Scientist: The target is a bacterial protein containing a chemotaxis phosphatase CheX-like domain, and the binder is a nanobody.

Target sequence: MGNVKEILAESIFEVFERMFFIFLEPGGQAPVHDYEAAIRFDGPRRGTIRILFTRPVARLMVRNMLGLDNGAVTEQQVADCVKEAANMVSGNFLVHLDASKKFTMSLPEFSARPSPPQAGPGDALLFDFDCEAGKMRVVLEMQA

Starting nanobody: EVQLVESGGGLVQAGGSLRLSCVASGIDISNHPMAWYRQPPGNERDWVATILTYATFYADSVKGRFTVSRDNAKNTLYLQMNSLEPEDTATYYCWDKYDRIWGQGTLVTVSS

Backbone model:
């Protein structure tokens, strides 16, 4: 899990900086997240990556991804962009975790009312991030 | 060498159609967020269309007339342009948002 933590963190920073021009810092928990995108993966290891977003972060992601100048953002655009983020983070993570292994990934799933984060077992990793626009959380659950 | 090369531009009469291609070499663009922009003569670049893994988006001025697509086996992004108008005259560029790479551009001229 130590090397896994570093690989996942690097994938998160890379994707958000390159695709969304969002600079994340380690941060505190948000009281409420507004959106979730989730991907399951299987193969040599099985697990789930959930990314949770406050609304201002999700809106900034849409503007930066689509080159929009104004703040007009639809819920469908949010869903599409946060699912894309989950897809890219998960793909980047799995390639760097073990490029010689064959992983499969589910289609990303979106929720506008994510379940509250819960205390994970010892194998779950939880990251909280701050950025200028708001807060974000990533949860990795991975089994042997 | 990493590059994006557009082709398919040219002179077409109003109401006509063109298909632009953007071929990537040195990188794999299969699942990258990609976009088309255009620069009318004497103006700034304007966003035209974006293609994500699971969605496409269009500027209001081209919606219903233009279609963005890709062929992952050919590492190629396409822009199908129908019902062309003189206002569509511009140099068209493809853009890889993940790698931050612009193509060289292809000129489209729409005559009345």
């Amino acid at each position: 899990m130590g090397n896994v933590k570093e690989i996942l963190a690097e994938s998160i920073f890379e994707v958000f900086e390159r695709m969304f021009f969002i600079f994340l810092e380690p941060g505190g928990q948000a009281p409420v997240h507004d959106y979730e995108a989730a991907i399951r993966f299987d193969g040599p290891r099985r697990g789930t990556i959930r990314i949770l977003f406050t609304r201002p972060v999700a809106r900034l992601m849409v503007r930066n991804m689509l080159g929009l100048d104004n703040g007009a953002v639809t819920e469908q655009q949010v869903a599409d962009c946060v699912k894309e983020a989950a897809n890219m983070v998960s793909g980047n993570f799995l390639v760097h975790l073990d490029a010689s292994k064959k992983f499969t990934m589910s289609l990303p799933e979106f929720s506008a009312r994510p379940s509250p984060p819960q205390a994970g077992p010892g194998d779950a990793l939880l990251f909280d991030f701050d950025c200028e626009a708001g807060k974000m959380r990533v949860v990795l659950e991975m089994q042997a | 060498e990493v590059q994006l090369v557009e082709s398919g531009g040219g002179l077409v009469q109003a109401g006509g159609s063109l298909r632009l291609s953007c071929v990537a070499s040195g990188i794999d663009i299969s699942n990258h967020p990609m976009a088309w922009y255009r620069q009318p003569p004497g103006n700034e670049r304007d966003w035209v269309a974006t293609i994500l893994t699971y969605a496409t988006f269009y500027a209001d001025s081209v919606k219903g007339r233009f279609t963005v697509s890709r062929d992952n086996a050919k590492n190629t992004l396409y822009l199908q342009m129908n019902s062309l108008e003189p206002e569509d005259t511009a140099t068209y560029y493809c853009w890889d948002k993940y790698d931050r790479i612009w193509g060289q551009g292809t000129l489209v001229t729409v005559s009345s």

Where do they meet?

Colleague: On a mostly helical site. Numbering each chain sequentially, the target offers hydrophobic Met19, Met65, Leu66 and Met88 among charged Glu14, Arg18, Asp80 and Glu84. All structures and binding outcomes here are computed, not measured.

Scientist: Would Tyr54Thr, in the binder's CDR2 loop, tighten or loosen its grip?

Colleague: Loosen it, the prediction says. Tyr54 rests against target Leu107 and Pro108, whereas threonine yields no reliable pose. It may be too short to reach them.

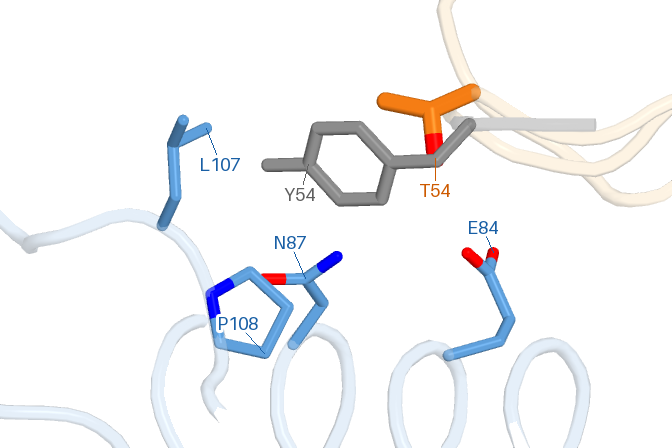
Tyr54Thr, with the old side chain gray, the new one orange, and target residues, including Leu107 and Pro108, blue. Only one of the repeated predictions is pictured each time, with dashes for its possible hydrogen bonds; some don't hold up in repeat predictions, and the text doesn't count them.

Scientist: Is Tyr54Phe worse at binding than the starting design?

Colleague: No, it is predicted to be better, and becomes the current lead. Phenylalanine keeps the contacts with target Leu107 and Pro108 and adds Asn87. Shedding the hydroxyl may let the ring settle more snugly.

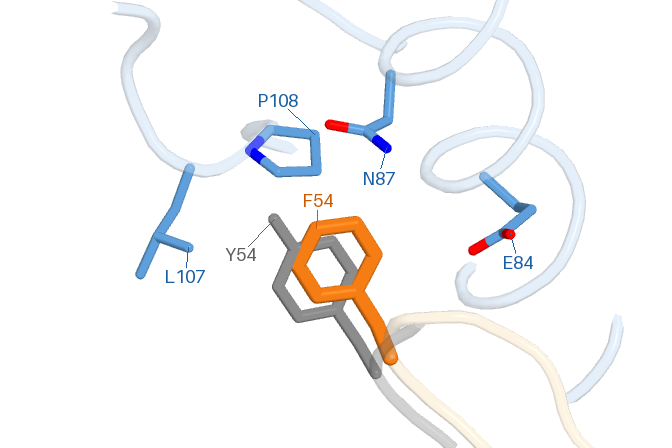
Tyr54Phe beside target Asn87, Leu107 and Pro108.

Scientist: Is Leu52Thr, also in CDR2, something I'd regret ordering?

Colleague: Probably; predicted binding gets far worse. Leu52 lies against target Met65 and Glu84, while the threonine candidate cannot be placed confidently. A smaller, more polar residue probably fills that space poorly.

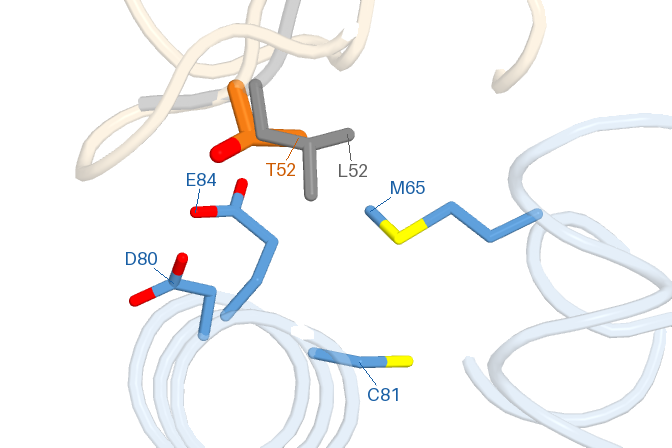
Leu52Thr with target Met65, Asp80 and Glu84.

Scientist: Explain what Tyr98Asp, in CDR3, does to binding.

Colleague: It severely impairs modelled binding. Tyr98 hydrogen-bonds to target Glu14 and, through its own backbone, to Arg18, while contacting Arg18, Met19 and Met88. Aspartate gives no dependable pose, plausibly because it removes the ring and brings negative charge near Glu14.

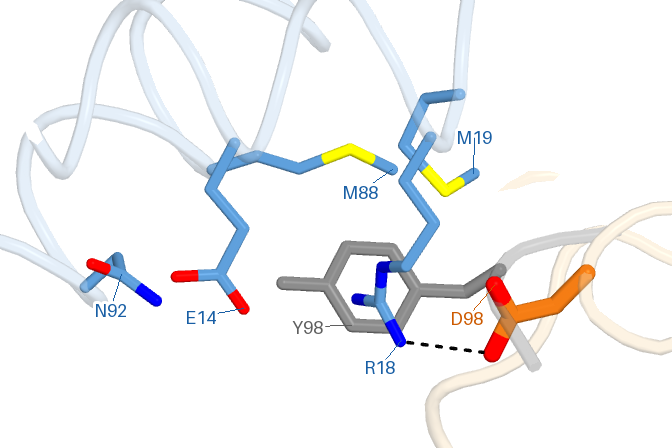
Tyr98Asp among target Glu14, Arg18, Met19 and Met88.

Scientist: Does Lys97Gln, next door, represent an improvement?

Colleague: Yes, a predicted improvement, and it joins Phe54 in the current lead. Lysine touches target Met65 and hydrogen-bonds to its backbone. Glutamine touches both Met19 and Met65 and bonds to the backbones of Met19 and Asn64, which may suit an amide able to donate and accept hydrogen bonds. Binder Arg100 also gains a bond to target Glu17's backbone.

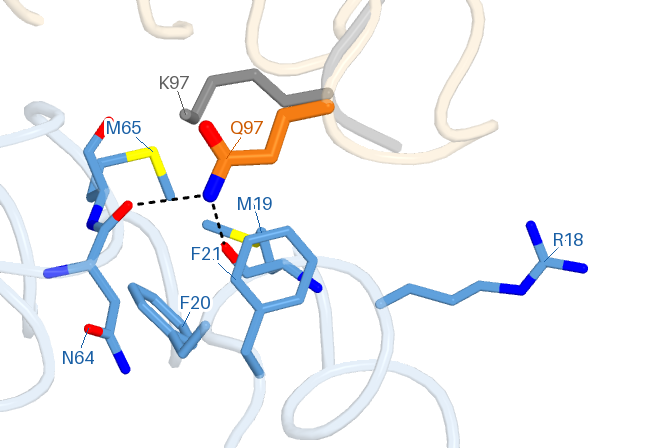
Lys97Gln with target Met19, Asn64 and Met65.

Scientist: True or false: relative to the current lead, Tyr98Arg would favor binding.

Colleague: False; it is expected to disfavor binding strongly. Arginine forms a salt bridge with target Glu14 and touches Met19, but loses tyrosine's packing against Glu14, Val15, Arg18 and Met88. It also puts positive charge beside Arg18. Those costs apparently outweigh the salt bridge.

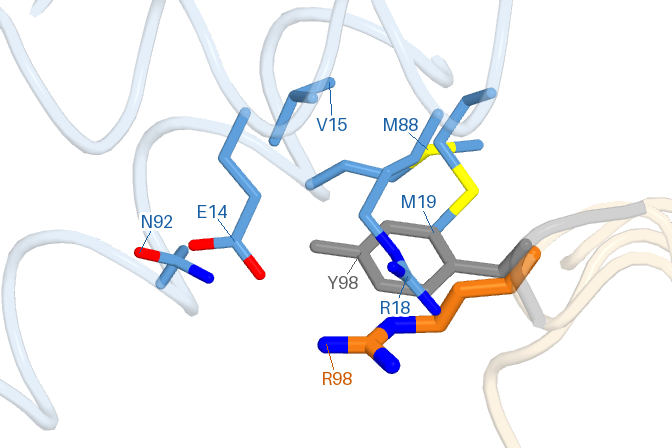
Tyr98Arg among target Glu14, Val15, Arg18 and Met88.

Scientist: Would Thr50Leu, in CDR2, tighten or loosen the grip?

Colleague: Loosen it greatly, by prediction. Thr50 sits against target Leu66, yet the larger leucine only grazes Met65 and Leu66. Binder Gln97 and Arg100 also lose their bonds to target Asn64 and Glu17, suggesting that the bulk shifts the binder.

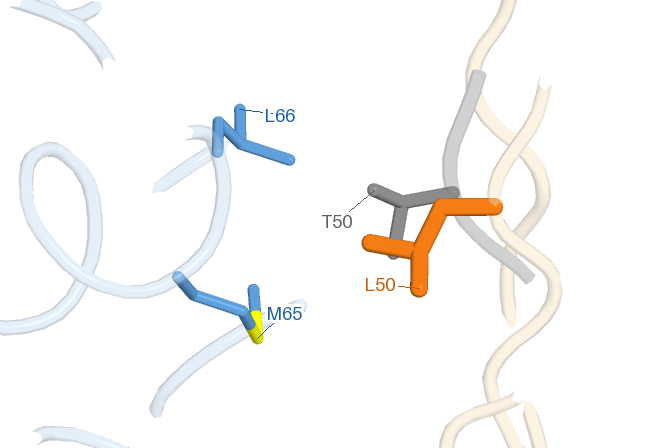
Thr50Leu beside target Met65 and Leu66.

Scientist: Is the CDR2 candidate Thr53Asn worse than the current lead?

Colleague: No, its computed binding is about equivalent, so Thr53 stays. Both residues hydrogen-bond to target Glu84 through backbone and side chain. Asparagine adds some packing there without evident benefit, so the shared bonds may be what matters.

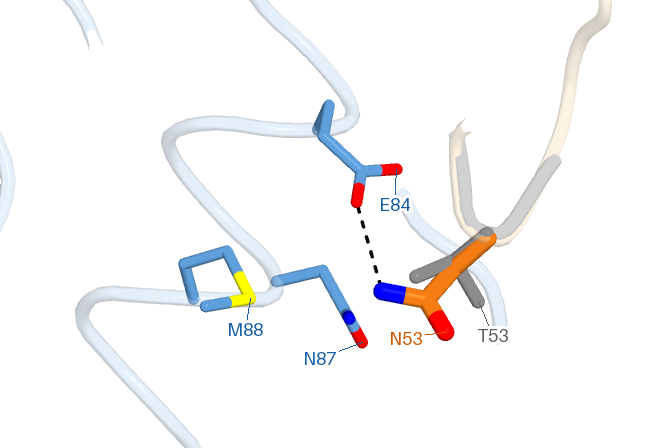
Thr53Asn with target Glu84, Asn87 and Met88.

Scientist: Would I regret ordering Phe54Trp?

Colleague: Probably; predicted binding gets worse. Tryptophan meets the same target residues, Asn87, Leu107 and Pro108, and binder Leu52 even gains contact with target Asp80. The contacts don't explain the decline.

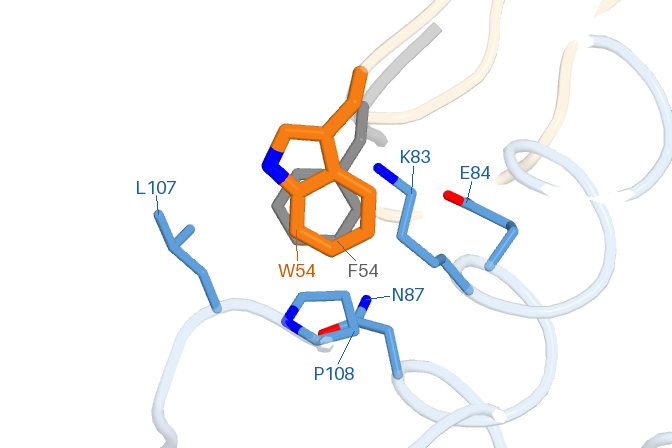
Phe54Trp beside target Asn87, Leu107 and Pro108.

Scientist: Explain what Thr50Glu does to binding.

Colleague: It sharply impairs predicted binding. Threonine's contact with target Leu66 gives way to an uncertain pose. Burying a carboxylate against a hydrophobic side chain is costly, which could be the reason.

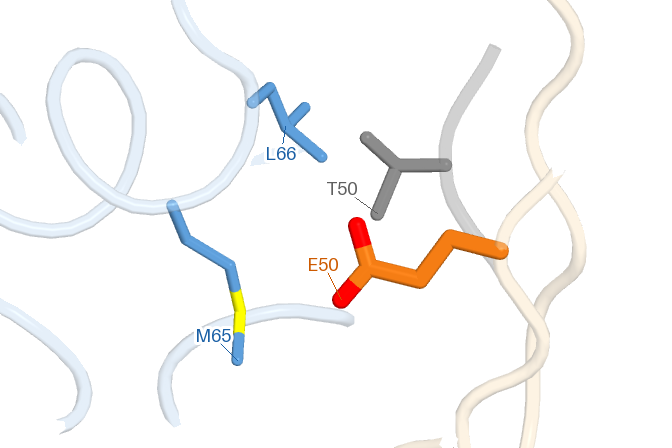
Thr50Glu with target Met65 and Leu66.

Scientist: Does Thr50Asp represent an improvement?

Colleague: No, a large predicted regression. Again, no trustworthy pose replaces threonine's fit against target Leu66. Shortening the acid doesn't help, so length alone seems not to be the problem.

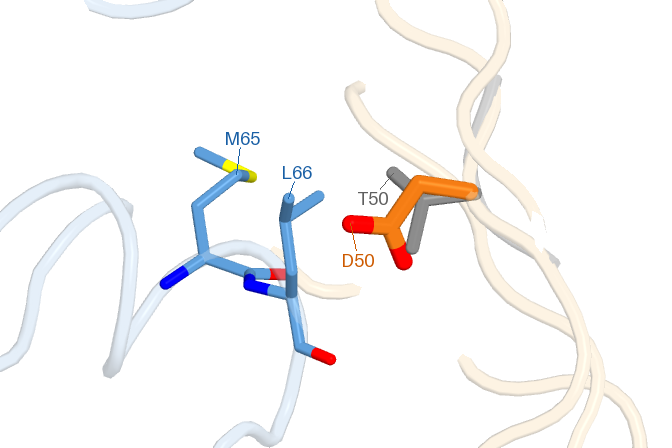
Thr50Asp laid onto the earlier design's pose, with target Met65 and Leu66.

Scientist: True or false: Phe57Leu, in CDR2, would favor binding.

Colleague: True, by a wide predicted margin, making this the current lead. Phenylalanine touches target Leu66, Gln77 and Asp80; leucine keeps only Gln77. However, binder Pro33 trades target Met65 for Glu84 and Met88, and framework Tyr37 gains a hydrogen bond to target Leu66's backbone. The bonds to target Asn64 and Glu17 disappear. Perhaps the smaller residue lets the binder reseat, though these mixed changes don't fully explain the gain.

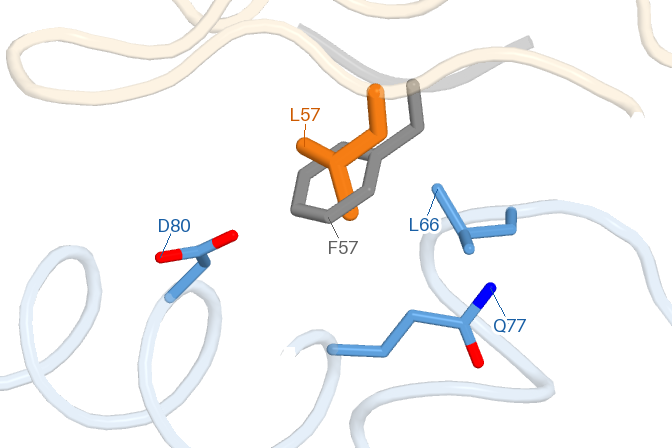
Phe57Leu among target Leu66, Gln77 and Asp80.

Scientist: Would Leu57Gly tighten or loosen the grip?

Colleague: Loosen it drastically, as modelled. Glycine loses target Gln77 and scarcely reaches Leu66. Binder Trp47 and Phe54 gain contacts, but Tyr37 loses its hydrogen bond, and Pro33 and Leu52 lose some packing. Some bulk here seems necessary to support the arrangement.

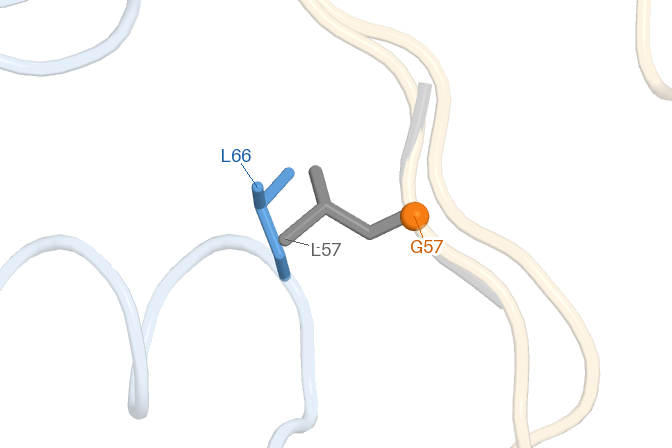
Leu57Gly near target Leu66, with the old binder laid onto the new pose.

Scientist: Is Phe54Leu worse at binding than the current lead?

Colleague: Yes, it is predicted to be worse. Leucine retains target Leu107 and Pro108 but misses Asn87. Hydrophobicity alone seems insufficient, and the phenyl ring's size and shape may fit best.

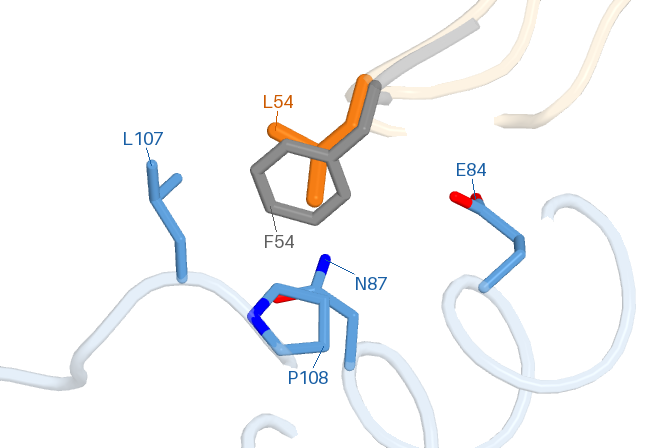
Phe54Leu beside target Asn87, Leu107 and Pro108.

Scientist: Is Leu52Glu a mutation I'd regret ordering?

Colleague: Probably; expected binding gets far worse. Leu52 now nestles against target Met65, Asp80 and Glu84, whereas glutamate produces no convincing pose. Repulsion from those two acids is a likely cause.

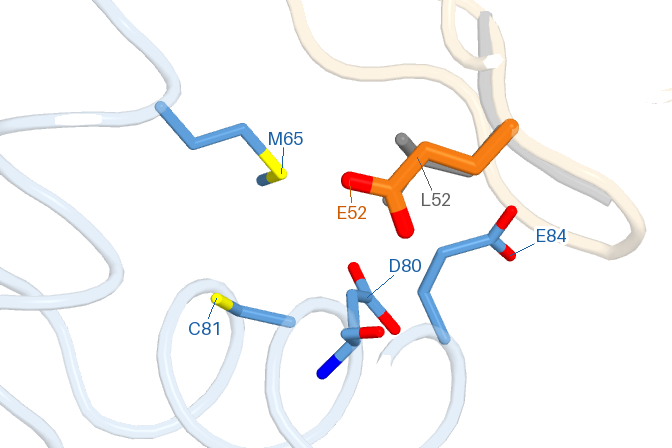
Leu52Glu laid onto the earlier design's pose, with target Met65, Asp80 and Glu84.

Scientist: Explain what Pro33Ala, in CDR1, does to binding.

Colleague: It leaves predicted binding about unchanged, so proline stays. Pro33 contacts target Met19, Glu84 and Met88, while alanine merely brushes the first two. That packing apparently contributes little.

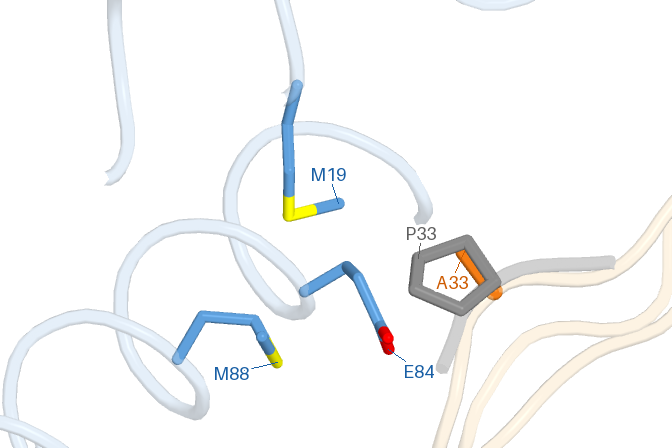
Pro33Ala with target Met19, Glu84 and Met88.

Scientist: Which design comes out best overall?

Colleague: The one carrying Tyr54Phe, Phe57Leu and Lys97Gln. It is predicted to bind far better than the start, with a confidently modelled interface.

Its sequence: EVQLVESGGGLVQAGGSLRLSCVASGIDISNHPMAWYRQPPGNERDWVATILTFATLYADSVKGRFTVSRDNAKNTLYLQMNSLEPEDTATYYCWDQYDRIWGQGTLVTVSS

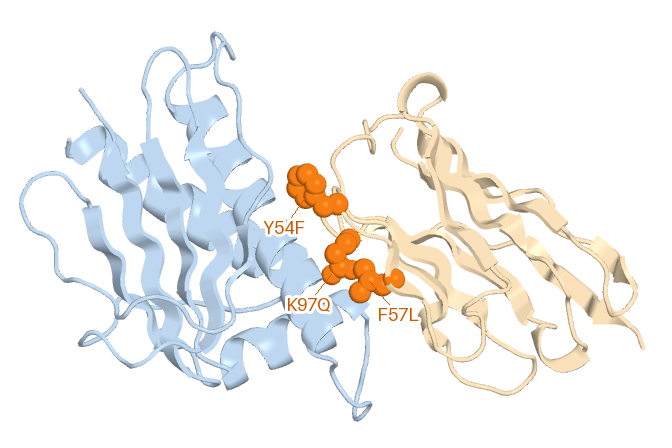
The whole final complex, target pale blue and binder pale orange, with the side chains from Tyr54Phe, Phe57Leu and Lys97Gln as orange spheres.

Scientist: So what does this target want from a binder?

Colleague: In CDR2, the predictions favor closely sized, uncharged residues: threonine at 50 against target Leu66, leucine at 52 against Met65, phenylalanine at 54 against Asn87, Leu107 and Pro108, and leucine at 57 against Gln77. Position 53 accepts threonine or asparagine, both bonding to target Glu84. In CDR3, they favor glutamine at 97 for bonding to the target's backbone, and tyrosine at 98 for combining packing with a bond to target Glu14. Binder position 33 tolerates alanine.

They argue against acids at binder positions 50, 52 and 98, leucine at 50, threonine at 52, larger or smaller residues at 54, glycine or phenylalanine at 57, and trading the ring at 98 for a salt bridge.